Q: A lone tyrosine stands among the aliphatic and polar side chains of a mostly helical site on the target, a DUF2283 domain-containing protein from Cyanobacteriota. Its partner is a 94-residue minibinder.

Target: MKINYNSIEKTAYIELFSSEIIESEEVTSGIVYDFDAQEKIVGIELYHIEKLSIEELKSLYQVLETREEKQQLSDFLTSLIAVQAA

Starting binder: MEEEEKEERKEKLKELASRFKKYYKKFEKNPKDSSKRTLFILNILSVLLEQALEDDDEDDEEGDRTLERIMRFLTSKGHSEPSEPVKAIIDALV

Folding the sequences together gives this model.
């Protein structure tokens, strides 16, 4: 899993798989799921990450299949706290 | 041998979650006292705590890492001059 963060735009992209994105669905105003041809989520686009609610953030964990992916997401969120707390 | 330490970490996580919930309710009642920066930090901490508590039944390693991350955040910023919203969070949780 790869996470790219743009601190200026407050956007992030979570690449779960390198498959081609066929369709995207905005599930809420700050989260877009990207699907491949098999309707599998292969990427997650995050916009205005500083405005996401607790439930919206938790929904990201529901998409992750492995403990390693969940851990990587937790590492990423912790890094955002460190930047904001400065 | 490490089972007693696991139970102790579990109790600390529950205590932090309780204190955090109490502090979060304070911001809900007085939204003018919260900044976007403080609310974002609270949201992230809430998610990390909930994730750690949910994983207790399967594996305590994530709970231990989450507690360590929260404690690092609280202590490392306690050595510098944190902003007032961050200081208020630290004082409420520690």

A: That is the target's Tyr61, which meets Gln51 on the binder's second helix. All structures and binding outcomes here are computed predictions, not measurements. Each variant carries substitutions in the binder and is compared with the parent, the best design so far.

Q: Is Ile44→Tyr a gain-of-affinity substitution?

A: No, predicted affinity falls sharply. Ile44, on the second helix, nestles against target Leu57, Leu77 and Ile81, whereas the variant has no reliable placement on the target. A bulky ring with a hydroxyl probably fits this greasy patch poorly.

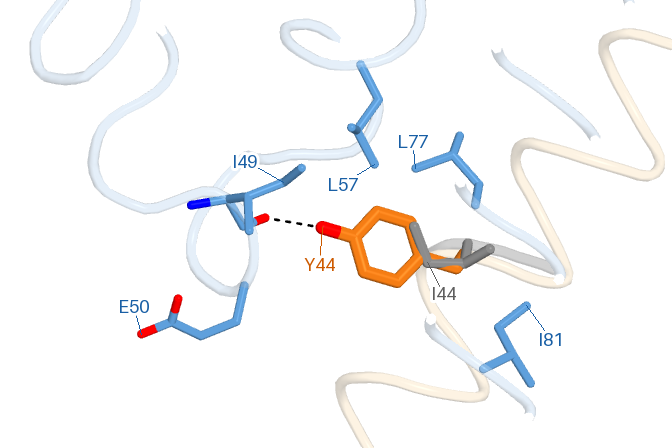
Ile44→Tyr near target Leu57, Leu77 and Ile81, with the old side chain gray, the new one orange and target residues blue. Throughout, dashed lines are the polar contacts of just the one model drawn; the text goes by what most predictions agree on, which may be fewer bonds.

Q: How does binding shift, if at all, with Leu45→Asn and Phe73→Tyr?

A: It shifts far downward in the prediction, and no dependable complex emerges. Leu45 and the third helix's Phe73 both cover target Ile81, with Phe73 also reaching Ala85. Adding polarity there may be costly, though either substitution could be responsible.

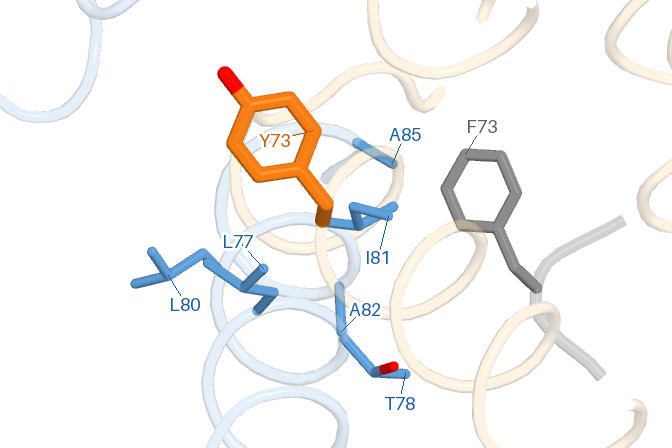
Phe73→Tyr, laid onto the parent's pose, near target Ile81 and Ala85.

Q: Do Arg69→Met and Lys77→Arg make the binder bind better?

A: No, predicted binding stays about the same. On the third helix, Met69 keeps arginine's contact with target Thr78 but gives up Ser74 and the salt bridge to Asp75, which suggests that bridge is dispensable. Loop position 77 makes no lasting contact either way.

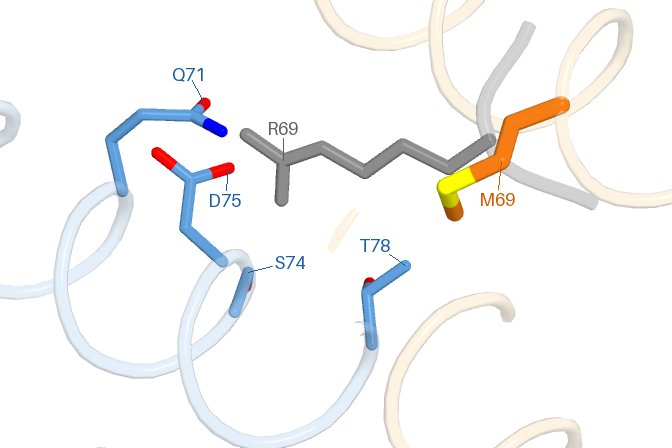
Arg69→Met near target Ser74, Asp75 and Thr78.

Q: Is Leu48→Lys with Arg69→His a gain in affinity?

A: No, computed affinity drops steeply, leaving the binding mode uncertain. Leu48, on the second helix, lies against target Ser74, where lysine might bury a charge. Since position 69 accepts methionine, Lys48 is the likelier cause, but it is not isolated.

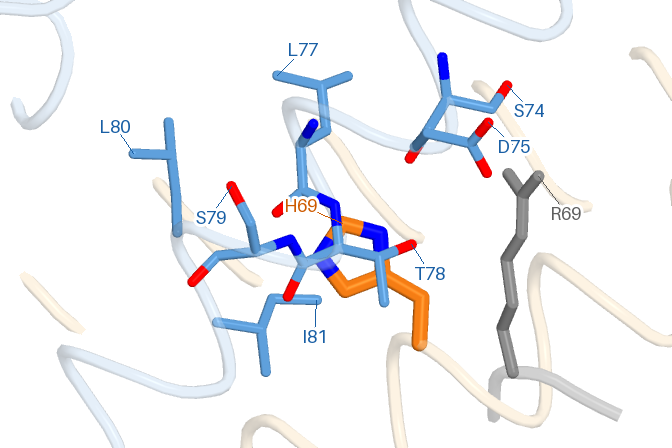
Arg69→His, laid onto the parent's pose, near target Ser74, Asp75 and Thr78.

Q: Which way does binding move with Arg37→Gln and Glu61→Tyr?

A: It holds roughly level in the model. On the second helix, Gln37 preserves arginine's hydrogen bond to the backbone of target Gln84 and also bonds to its side chain, so a neutral donor seems adequate. Binder position 61 has no persistent contact before or after.

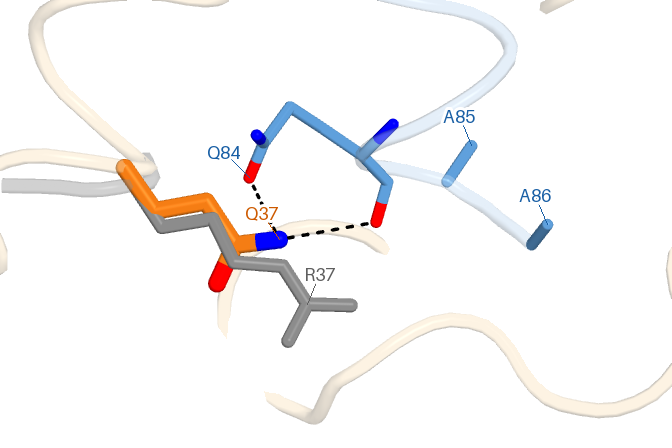
Arg37→Gln near target Gln84, Ala85 and Ala86.

Q: Does the binder do better with Phe40→Asn and Arg69→Ser?

A: No, expected binding is much the same. Phe40, on the second helix, rests on target Ile49, Glu50, Leu80 and Gln84. Asparagine instead hydrogen-bonds to Gln84 and the Glu50 backbone, perhaps offsetting the lost packing. Ser69 retains only target Thr78.

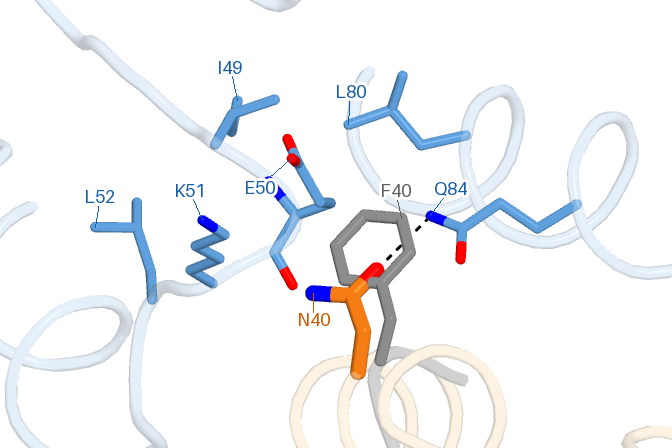
Phe40→Asn near target Ile49, Glu50, Leu80 and Gln84.

Q: Does Ile44→Leu raise affinity?

A: Yes, predicted affinity improves, and this becomes the parent. Leucine keeps target Leu77 and Ile81 while exchanging Leu57 for Leu80. Binder Val47 and Leu48 now reach target Leu77, and binder Glu54 pairs with target Lys58. Moving the branch point without changing size apparently lets the helix seat better.

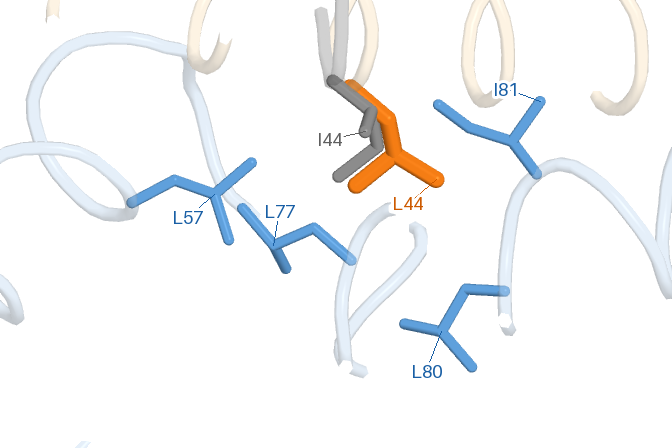
Ile44→Leu among target Leu57, Leu77, Leu80 and Ile81.

Q: How does binding respond to Asn43→Leu?

A: It is predicted to weaken greatly. Asn43, on the second helix, touches target Ile54, and leucine adds Leu57. But the binder repositions, and target Lys58 loses its contacts with binder Val47 and Glu54. The extra hydrophobic contact seems to come at the expense of the overall fit.

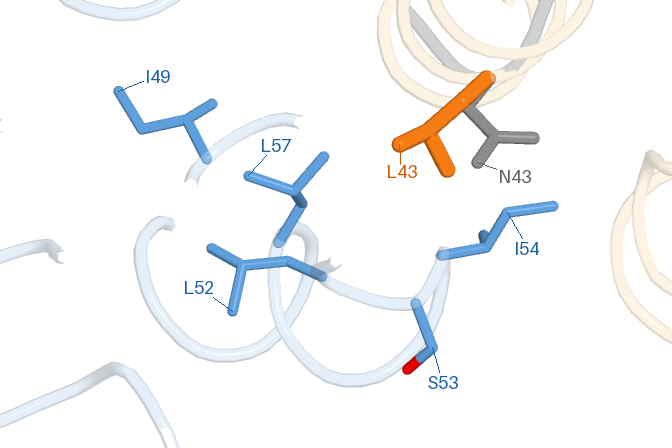
Asn43→Leu near target Ile54 and Leu57.

Q: Do Asn43→Arg and Asp55→Glu strengthen binding?

A: No, modelled binding barely changes. Arg43 lies along target Ser53 and Ile54 and hydrogen-bonds to the backbone of Glu50 and Leu52, while Glu55, in a binder loop, forms a salt bridge with target Lys70. Lost packing by binder Tyr24 and Val47 may cancel these additions.

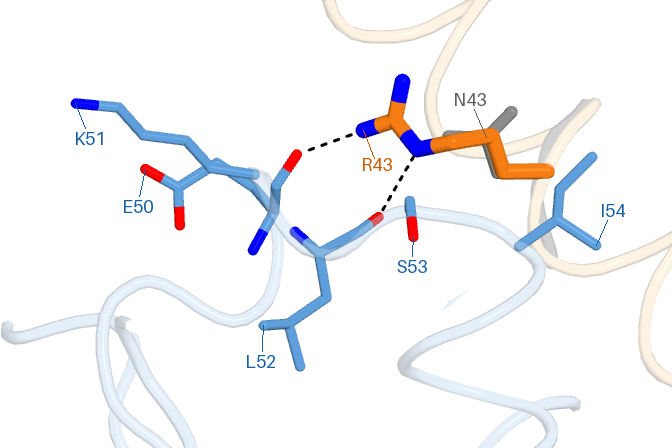
Asn43→Arg near target Glu50, Leu52, Ser53 and Ile54.

Q: Are Ser46→Val and Gln51→Trp gain-of-affinity substitutions?

A: Yes, computed affinity rises, and both join the parent. On the second helix, Val46 offers target Ile54 a nonpolar partner in place of serine. Trp51 keeps target Tyr61 and extends to Lys70, plausibly giving both a broad ring to lean on. Binder Glu61 also gains a salt bridge to target Arg67. Neither substitution can take the credit alone.

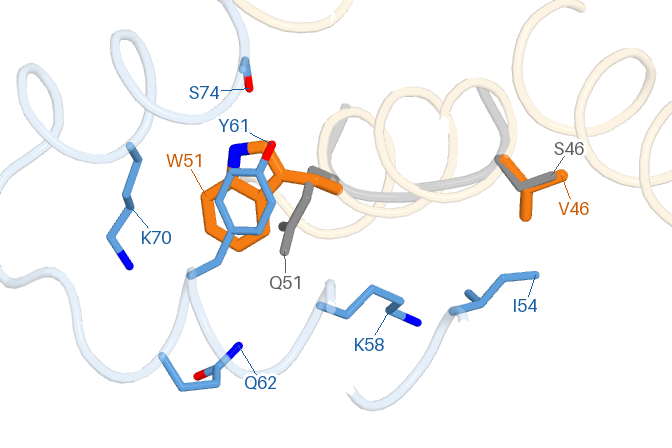
Gln51→Trp and Ser46→Val near target Ile54, Tyr61 and Lys70.

Q: What shift comes with Phe20→Tyr and Arg37→Lys?

A: A large downward one is predicted. Lys37 holds the backbone of target Gln84 but loses arginine's bond to Ala86, and salt bridges to target Lys58 and Arg67 disappear elsewhere. Position 20, on the first helix, has no regular target contact in either form. The contacts do not settle which substitution matters.

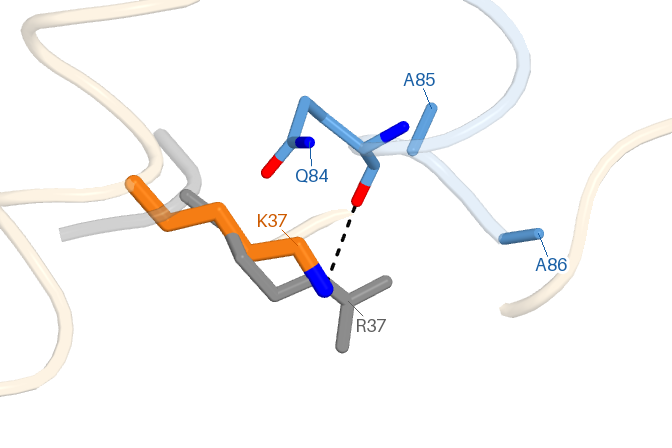
Arg37→Lys near target Gln84, Ala85 and Ala86.

Q: Is binding any better with Leu45→Arg and Leu48→Met?

A: No, it is expected to be far worse, with no trustworthy docking. The parent's leucines cover target Ile81, Ser74 and Leu77. A charge beside Ile81, a changed shape beside Leu77, or both could be to blame.

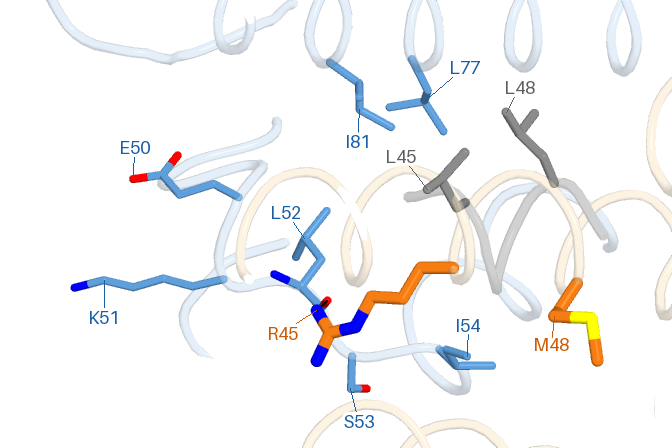
Leu45→Arg and Leu48→Met, with target residues including Leu77 and Ile81.

Q: Does Ile41→His increase affinity?

A: No, predicted affinity is much lower. Ile41, on the second helix, sits against target Gln84 and Ala85. Histidine hydrogen-bonds to Gln84 but leaves Ala85, and neighbouring binder Arg37 and Phe40 lose contacts too. Aliphatic packing appears to be worth more here than the new bond.

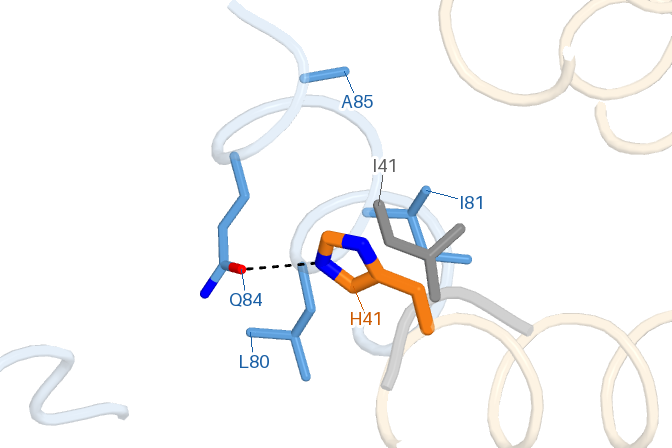
Ile41→His near target Gln84 and Ala85.

Q: Where does Leu48→Phe take binding?

A: Far downward, by prediction, and the model cannot place the binder with confidence. Phenylalanine is hydrophobic like leucine, so the space against target Ser74 and Leu77 probably demands a particular size and shape.

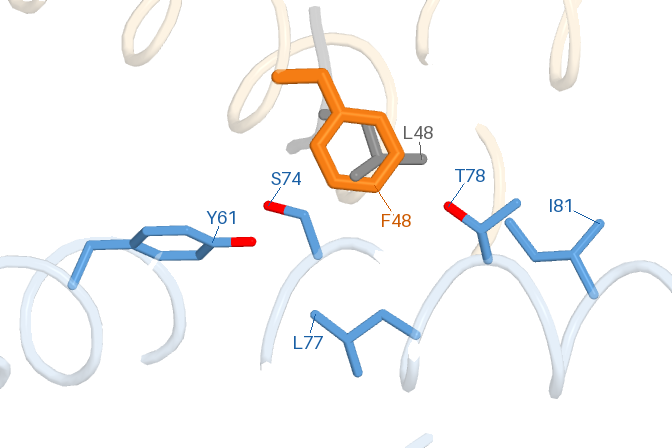
Leu48→Phe near target Ser74 and Leu77.

Q: Do Asn43→Pro and Arg69→Trp help the binder bind?

A: No, computed binding stays about level. Pro43 only grazes target Leu52, Ile54 and Leu57. Trp69 trades arginine's polar bonds to target Asp75 and Thr78 for packing on Thr78 and Ile81, again suggesting that position 69 is permissive.

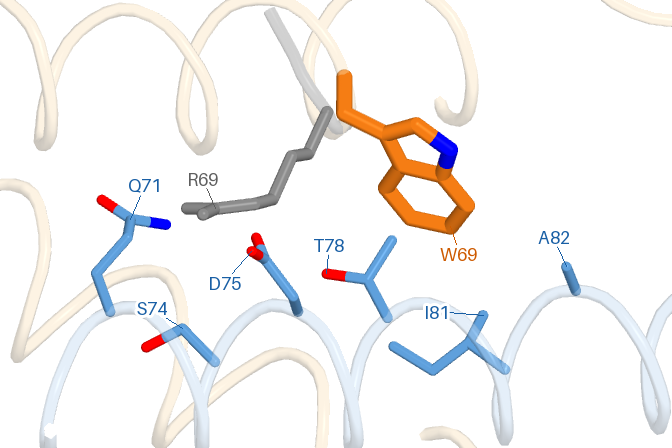
Arg69→Trp near target Asp75, Thr78 and Ile81.

Q: Is there an affinity gain from Leu48→Ile and Arg65→Lys?

A: No, modelled affinity declines. Ile48 keeps target Leu77 but moves from Ser74 to Thr78. On the third helix, Lys65 loses arginine's hydrogen bond to target Gln71 and salt bridge to Asp75. Either the altered branching or the shorter reach could account for it.

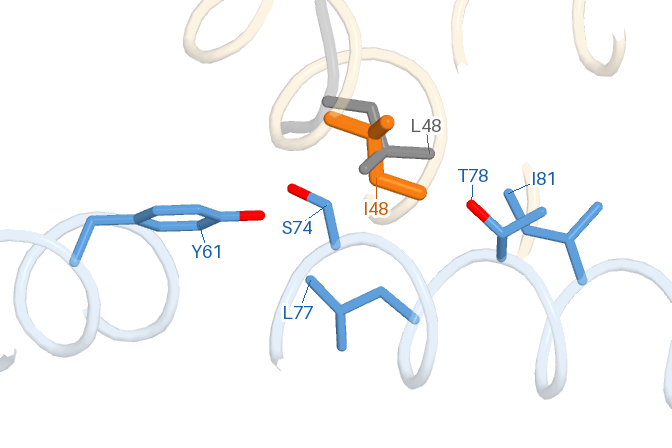
Leu48→Ile near target Ser74, Leu77 and Thr78.

Q: How does binding shift with Arg37→Lys and Leu45→Trp?

A: It shifts upward in the prediction, and both are carried forward. Lys37 merely brushes target Gln84, giving up arginine's backbone bonds, while Trp45 takes over leucine's place on target Ile81. Binder Glu61 gains a hydrogen bond to target Gln71. The larger nonpolar surface of tryptophan is a plausible cause, but it is not isolated, and Lys37 also appears in a much poorer variant.

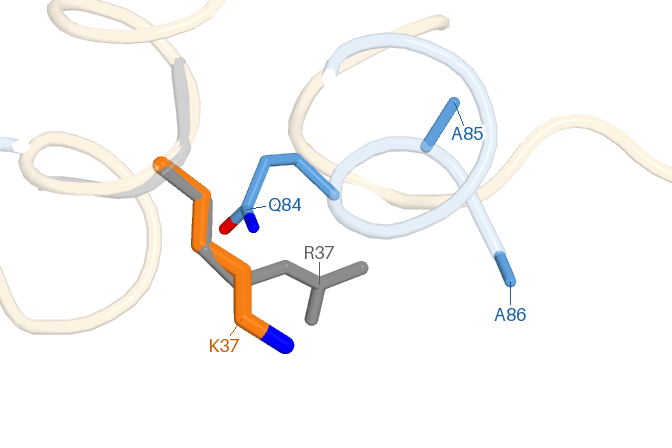
Arg37→Lys beside target Gln84, Ala85 and Ala86.

Q: Do Glu50→Ser and Pro82→Val improve binding?

A: No, predicted binding is far weaker. Binder Glu50, on the second helix, forms a salt bridge with target Lys58 despite the like charge of nearby target Glu55. Serine scarcely reaches Lys58, the binder moves, and its Asp57 and Asp59 lose their bridges to target Arg67. Loop position 82 makes no sustained contact, though replacing proline could alter the backbone, so the cause remains open.

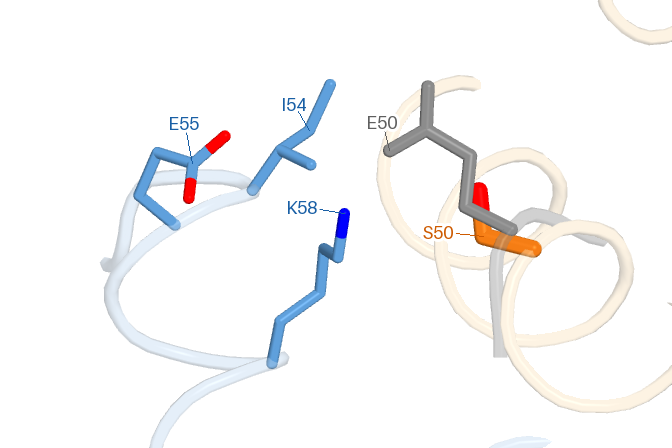
Glu50→Ser near target Ile54, Glu55 and Lys58.

Q: Which design is best overall?

A: The one combining Arg37→Lys, Ile44→Leu, Leu45→Trp, Ser46→Val and Gln51→Trp. It is predicted to bind far better than the start, with a confidently modelled interface.

Final binder: MEEEEKEERKEKLKELASRFKKYYKKFEKNPKDSSKKTLFILNLWVVLLEWALEDDDEDDEEGDRTLERIMRFLTSKGHSEPSEPVKAIIDALV

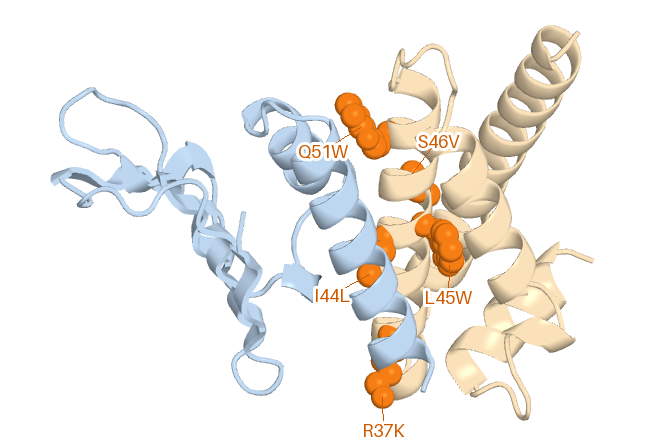
The final complex, with the target pale blue, the binder pale orange and side chains that differ from the start as orange spheres.

Q: What does this target want from a binder?

A: The predictions favor a closely fitted nonpolar face on the second helix. Leucines at binder positions 44 and 48 meet the patch around target Leu77, Ile41 covers Ala85, and Val47 touches Ile54 and Leu57. As parts of paired substitutions, they also favor Val46 against target Ile54, Trp45 against Ile81 and Trp51 against Tyr61 and Lys70.

Around that face, the favored design places acidic side chains opposite target Lys58 and Arg67, and binder Arg65 opposite target Asp75, though their separate contributions are uncertain. Binder positions 37, 40 and 69 appear more forgiving.

The predictions argue against tyrosine at 44, phenylalanine at 48, histidine at 41 and leucine at 43. Less certainly, they disfavor polar or charged residues at 45, other replacements of Leu48 and removal of binder Glu50. At the centre of this site, they favor matching the shape over simply adding bulk or hydrogen bonds.